Changing a minibinder against ribosomal protein S30P

The target is SSU ribosomal protein S30P/sigma 54 modulation protein from Enterobacterales.

Target sequence: MLVNITSKQMEITPAIRSHVEDRLNKLNKWQVNLINPHIVLSKEPQGFLVDATIGTPNGTLVASAKHEDMYTAINELLTKLERQLNKVQHKGEARRADHSVKESNLNLEI

Starting binder sequence: QERTEREEEERIRRADRAAFQLDREMRRLRREVRRLKREGEISKEEAIERFRELAERRIERIVREYGGLNESDIEFLKFMLKWNVSWLRENL

A model of the two together, with the target as the first chain:
């Protein structure tokens, strides 16, 4: 996916970009269209701050994480994004289960 | 074929586990060299050099142990080292 990555007080190397893109691609398992994902990486005196703003058809995901270790900050950010996606999906599933008449079938694709 | 996509996903998972392991080990090493410096057993520059040497050896070991890491994965591990050295210079 195309990710807009910007930074403050640090350079964005191809390795950093690849790492962030690989991690964001894990969000595709939720099968939600991610619109204009924007990640801001910031170096601070005692740590690393990462911010994400990602559009979806159902609203905007906004998350931020701060940690003295860069890898940990990125992980915390992704966990927060996954949690937001999980909430939206579970909320929709609960409502459909409450109102849906069962239509169970096996779709065998050959 | 979907074999290439599955192989890429496995590489990404291995790279993530390698980075996770390195992060934990660097955190431990960072605490040790800070303690030695605080106790007066080594200088600031000795602490940074010891950290760099030990972390470089650990990166090499992780690259061998995990297998299948590409050049970008390895460069990210090296970036984690540079990040930690920079952190030590500012906070040690």
């Amino acid at each position: 996916m195309l990710v807009n990555i910007t930074s403050k007080q640090m350079e964005i190397t191809p390795a950093i970009r690849s790492h962030v893109e690989d991690r964001l691609n894990k969000l595709n398992k939720w099968q939600v269209n991610l619109i204009n994902p924007h990640i801001v990486l910031s170096k601070e005196p005692q740590g690393f701050l990462v911010d994400a703003t990602i559009g979806t058809p159902n609203g905007t995901l906004v998350a931020s994480a701060k940690h003295e270790d860069m890898y940990t900050a990125i992980n915390e950010l992704l966990t927060k994004l996954e949690r937001q996606l999980n909430k939206v999906q579970h909320k929709g599933e609960a409502r459909r289960a409450d109102h849906s008449v069962k239509e169970s079938n096996l779709n065998l694709e050959i | 074929q979907e074999r290439t996509e599955r192989e890429e996903e496995e590489r990404i998972r291995r790279a993530d586990r390698a980075a996770f392991q390195l992060d934990r080990e660097m955190r431990r090493l960072r605490r040790e060299v800070r303690r030695l410096k605080r106790e007066g057993e080594i200088s600031k520059e000795e602490a940074i050099e010891r950290f760099r040497e030990l972390a470089e050896r650990r990166i090499e070991r992780i690259v061998r142990e995990y297998g299948g890491l590409n050049e970008s994965d390895i460069e990210f591990l090296k970036f984690m080292l540079k990040w930690n050295v920079s952190w030590l210079r500012e906070n040690l």

Every structure and every effect on binding described here is a computer prediction, not a measurement.

1. What happens when the binder takes D16L and R30M in helix 1 and F76W in helix 3? The variant scores far below the starting design and has no reliable placement on the target. Leucine cannot keep Asp16's salt bridge to target Arg23, nor methionine those from Arg30 to target Glu68 and Asp69. Tryptophan adds bulk where Phe76 meets target His19 and Met70. Any of these could contribute.

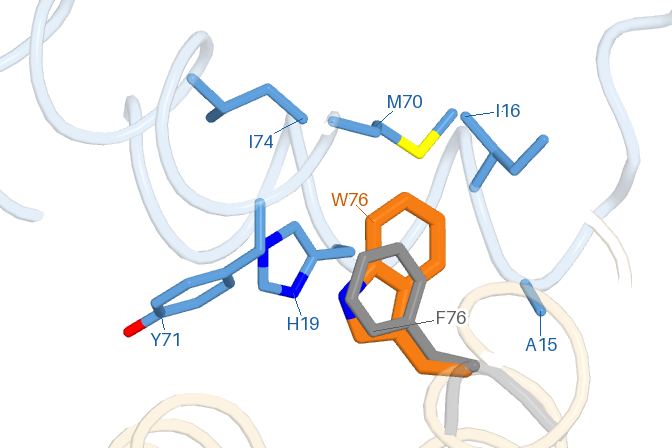
F76W laid onto the starting pose near target His19, Met70 and Tyr71, with the old side chain gray, the new one orange and target residues blue. Each close-up shows one of several predicted models, with close polar atoms joined by dashes; the description keeps to bonds found in a majority of the models.

2. How does the starting design respond to A19F in helix 1 and F79L in helix 3? The pair is predicted to improve binding, giving a new best design so far. Ala19 touched only target Tyr71, whereas Phe19 also reaches His19. Leu79 keeps Phe79's contact with target Ile16 but gives up Met70. Elsewhere, binder Asp16 gains a salt bridge to target Lys26, while binder Arg27 and Arg30 lose theirs to target Asp69. Broader aromatic packing may outweigh the losses, though neither change is tested alone.

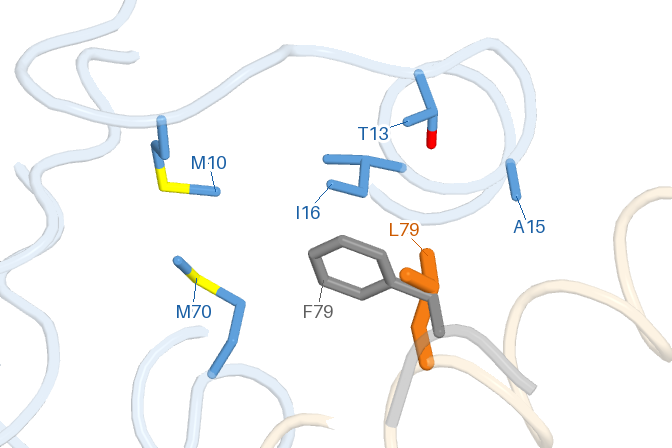
F79L beside target Met10, Ile16 and Met70.

3. What do F19I and F76L do to this design? They are computed to be strongly unfavorable, and the bound arrangement becomes uncertain. Both binder phenylalanines lay against target His19 and Tyr71, with Phe76 also meeting Ile16. The replacements are still hydrophobic, which suggests that this patch needs the size or flat face of a ring at one position or both.

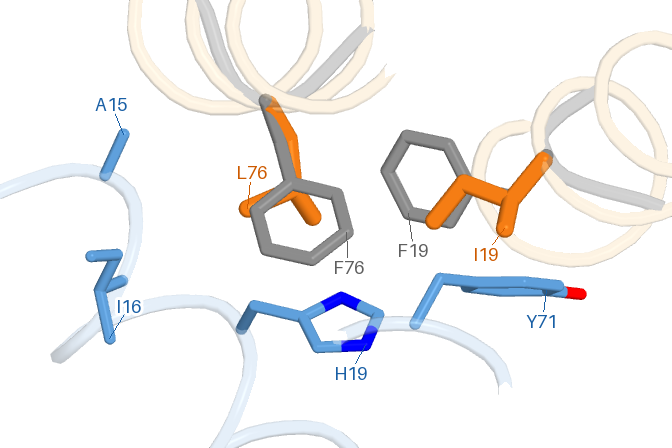
F76L and F19I laid onto the earlier pose, with target Ile16, His19 and Tyr71.

4. How does I12L in helix 1 fare alongside F76V? This variant scores far below the best design so far, with no dependable model of the complex. Binder Ile12 rested against target Asp22, and leucine is the same size with different branching. Valine is much smaller than Phe76, so lost packing against target Ile16, His19 and Tyr71 seems the likelier cause.

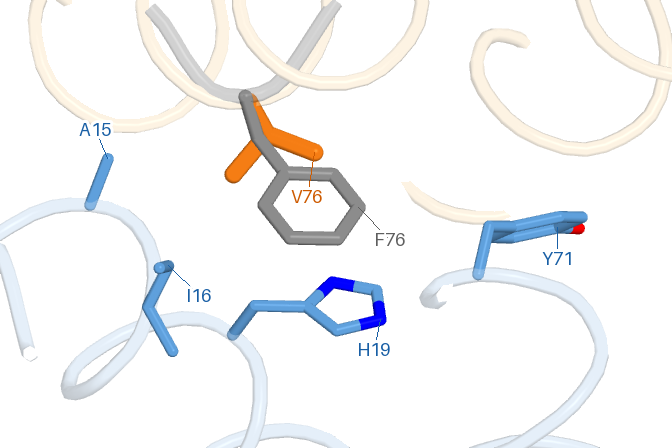
F76V laid onto the earlier pose, facing target Ile16, His19 and Tyr71.

5. What follows from combining D16T, F19I and L79F? Binding is predicted to be greatly impaired, and the binder cannot be placed with confidence. Threonine removes the charge that paired Asp16 with target Arg23 and Lys26, and isoleucine removes the ring beside target His19 and Tyr71. Since L79F only restores the starting residue near target Ile16, suspicion falls more on the other changes.

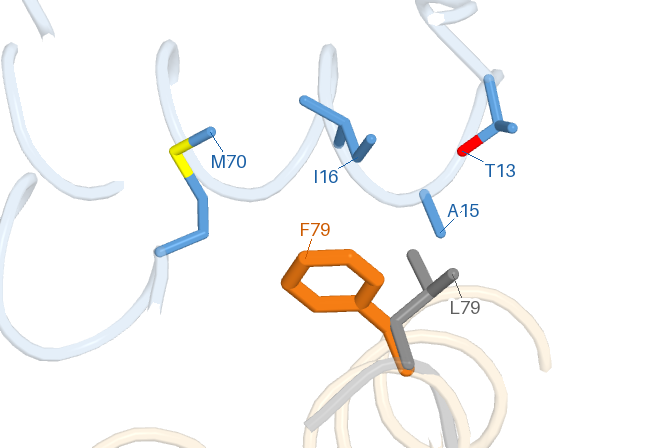
L79F laid onto the earlier pose, near target Ile16 and Met70.

6. What is the effect of W87N in helix 3? The variant scores about level with the best design so far and is not carried forward. Trp87 lay against target Glu68, while the smaller asparagine makes no lasting contact with the target. That packing apparently contributes little.

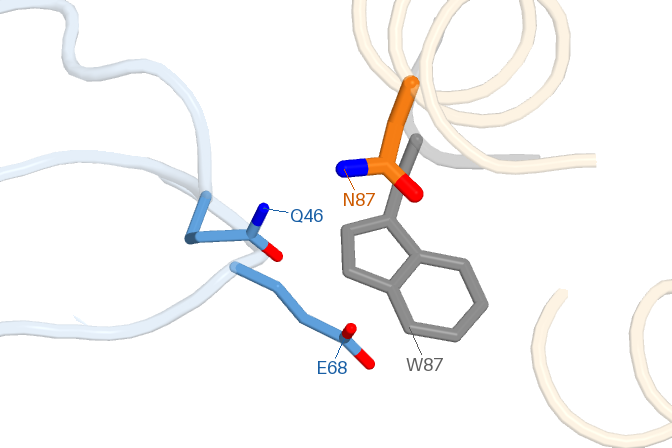
W87N with target Gln46 and Glu68.

7. How does R27Y in helix 1 compare? This single change is computed to be highly unfavorable. Arg27 hydrogen-bonded to target Thr72; tyrosine instead leans on target Glu68 and Asp69, and the binder shifts. Its Asp16 gains contact with target Tyr71 but loses the salt bridge to Lys26, and its Ile12 leaves target Asp22. A flexible, positive side chain probably suits this acidic neighborhood better than a neutral ring.

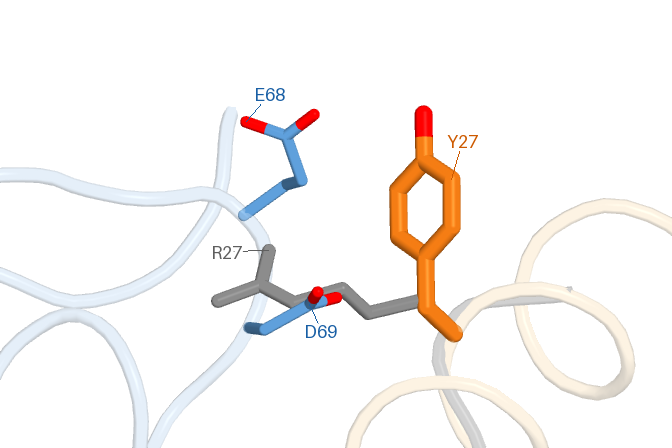
R27Y by target Glu68 and Asp69, with the old binder laid onto the new pose.

8. What if D16K is joined by F76T and E90Q in helix 3? The result scores far below the best design so far and yields no trustworthy complex. Lysine puts a positive charge where Asp16 faced target Arg23 and Lys26, which should be repulsive. Threonine removes Phe76's ring, and glutamine cannot keep Glu90's salt bridge to target Lys43. Their separate costs are unknown.

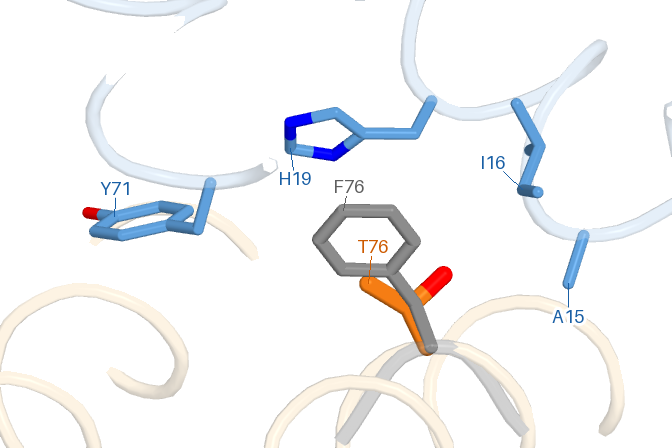
F76T laid onto the earlier pose, beside target Ile16, His19 and Tyr71.

9. What comes of shortening side chains with I12V, E75N and E90D? Together they are predicted to impair binding severely. Val12 still meets target Asp22, and binder position 75, in helix 3, only grazes target Ala15 before and after. The clear loss is the salt bridge to target Lys43, as Asp90 holds no stable contact, though this may not explain the whole drop.

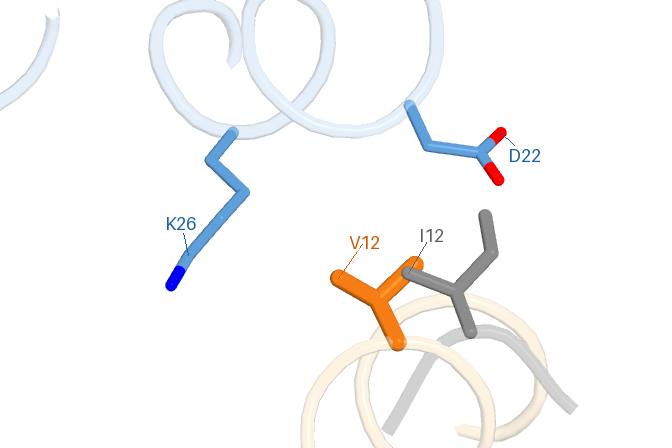
I12V next to target Asp22 and Lys26.

10. How do D16E and L79Y fare together? They score far below the best design so far, leaving the binding geometry unresolved. Glutamate keeps the charge that Asp16 offered target Arg23 and Lys26, but is longer. Tyrosine brings a bulky ring and a hydroxyl where Leu79 met target Ile16. The acid's reach may matter, or that nonpolar spot may accommodate tyrosine poorly.

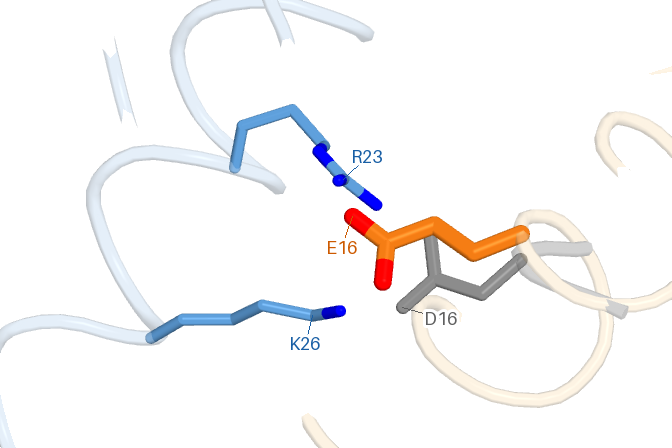
D16E laid onto the earlier pose, with target Arg23 and Lys26.

11. What does D23T in helix 1 do when paired with F76T? The combination is computed to be very unfavorable, and no convincing bound position emerges. Binder Asp23 touched target Tyr71 and sat close to the like charge of Asp69, so a neutral residue could ease repulsion. Any such benefit may be swamped by losing Phe76's packing against target Ile16, His19 and Tyr71.

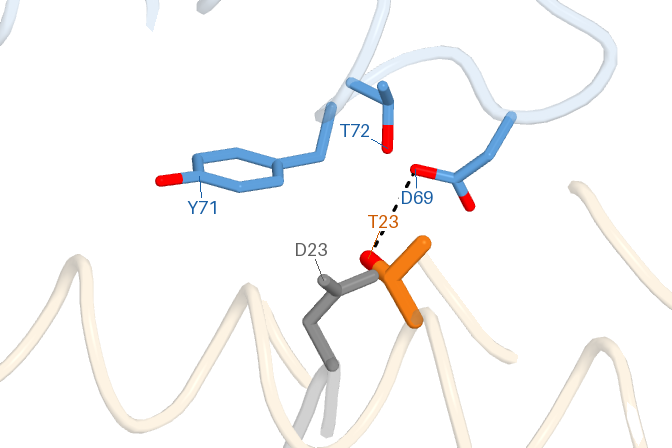
D23T among target Asp69, Tyr71 and Thr72.

12. Where do D16W, R27N and F76Y leave the design? Predicted binding is much impaired, and the new contacts cannot be read reliably. Tryptophan gives up Asp16's salt bridges, and asparagine may be too short to reach target Thr72 as Arg27 did. Tyrosine keeps the ring at binder position 76 but adds a polar group near target Ile16. The variant cannot show whether that alone would be tolerated.

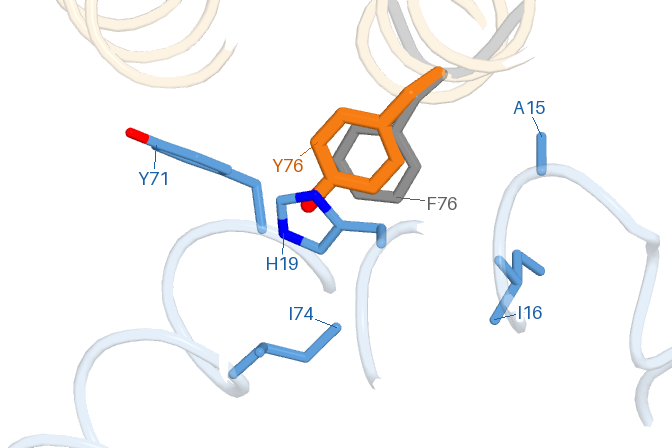
F76Y laid onto the earlier pose, near target Ile16, His19, Tyr71 and Ile74.

13. What does E90D do alone? It scores below the best design so far. Glu90 formed a salt bridge with target Lys43, which aspartate, one methylene shorter, only brushes. The charge is unchanged, so reach is the likely issue. The drop is smaller than in variant 9, suggesting that I12V or E75N added a cost there that their contacts do not explain.

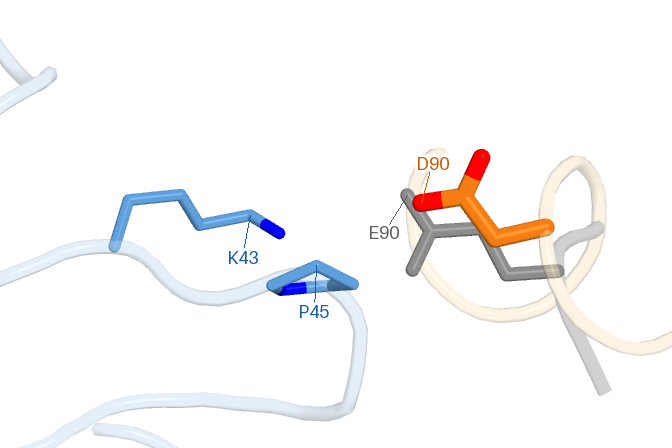
E90D beside target Lys43 and Pro45.

14. How does the design take D16R, R30I and L79M? The set is computed to be strongly unfavorable, with no credible placement on the target. Arginine reverses the charge facing target Arg23 and Lys26, and isoleucine cannot replace Arg30's salt bridge to target Glu68. Methionine remains hydrophobic where Leu79 met target Ile16, so the altered charges are the more plausible cause.

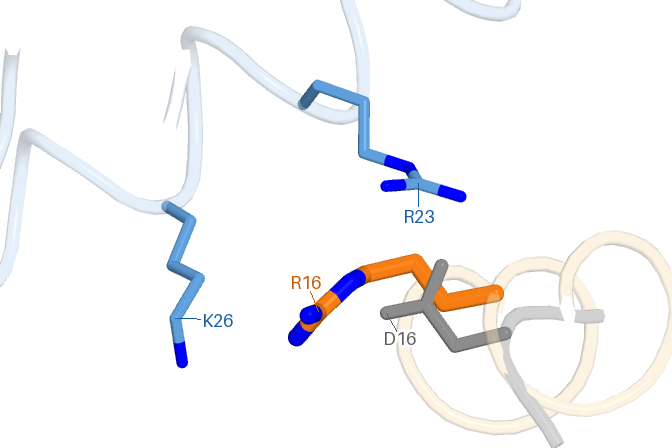
D16R with target Arg23 and Lys26.

15. What happens with S72F in helix 3? It is predicted to improve binding, and the variant becomes the best design so far. Ser72 hardly reached target Pro14, Ala15 and Ser18, whereas phenylalanine settles against them. Made alone, this change earns the credit, probably because the ring covers a largely nonpolar stretch of target helix that serine left open.

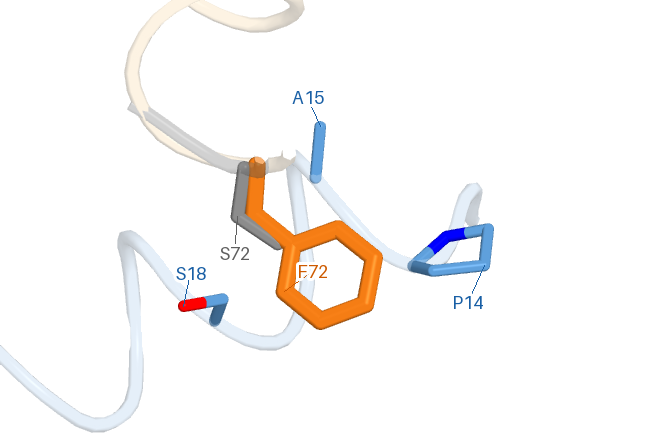
S72F by target Pro14, Ala15 and Ser18.

16. With Phe72 in place, what do R3L, D23S and W87V do? The variant scores above the best design so far, and all three changes are kept. Ser23 removes the negative charge near target Asp69, hydrogen-bonds to Asp69 and Thr72, and stays against Tyr71. Binder position 3, in a loop, has no persistent target contact either way, and Val87 gives up Trp87's hydrogen bond and close packing with target Glu68. Binder Asp16 gains hydrogen bonding to target Tyr71, while binder Arg27 loses its bond to Thr72. D23S is the most plausible contributor, but it is not isolated.

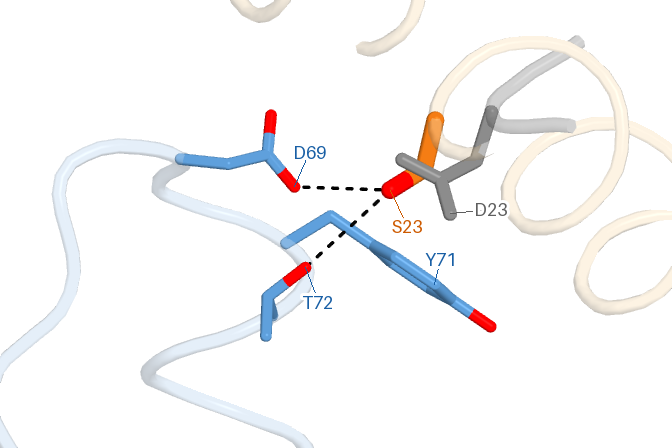
D23S with target Asp69, Tyr71 and Thr72.

The best design overall is variant 16, which carries R3L, A19F, D23S, S72F, F79L and W87V. It scores far above the starting design, and its interface is predicted with confidence.

Final binder sequence: QELTEREEEERIRRADRAFFQLSREMRRLRREVRRLKREGEISKEEAIERFRELAERRIERIVREYGGLNEFDIEFLKLMLKWNVSVLRENL

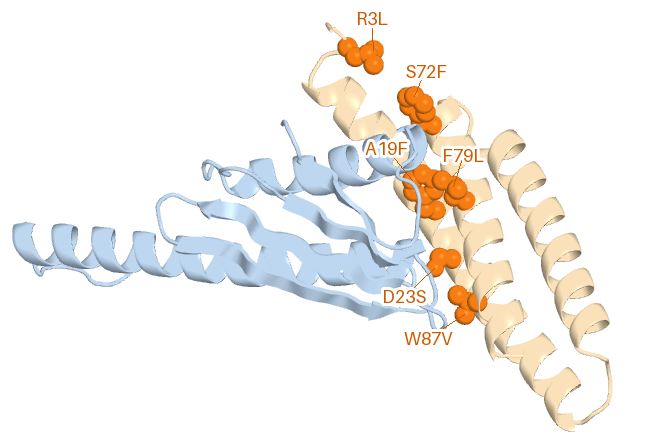
The final complex, with the target pale blue, the binder pale orange and side chains that differ from the start as orange spheres.

Against this target, the predictions favor a hydrophobic center built on aromatic rings. Binder Phe19 and Phe76 cover target His19 and Tyr71, binder Leu79 meets target Ile16, and binder Phe72 extends the packing over target Pro14, Ala15 and Ser18.

Around that center, they favor matched polar groups: aspartate at binder position 16 for target Arg23, a small neutral hydrogen bonder at 23 for target Asp69 and Thr72, and arginine at 30 for target Glu68. Glutamate is preferred to aspartate at binder position 90, although in the final model it rests on target Pro45 instead of pairing with Lys43. Position 87 does not appear to need a large ring.

The predictions argue against tyrosine at binder position 27 and against replacing Asp16 or Phe76. Every variant that alters either of those two scores far lower, though always with other changes present.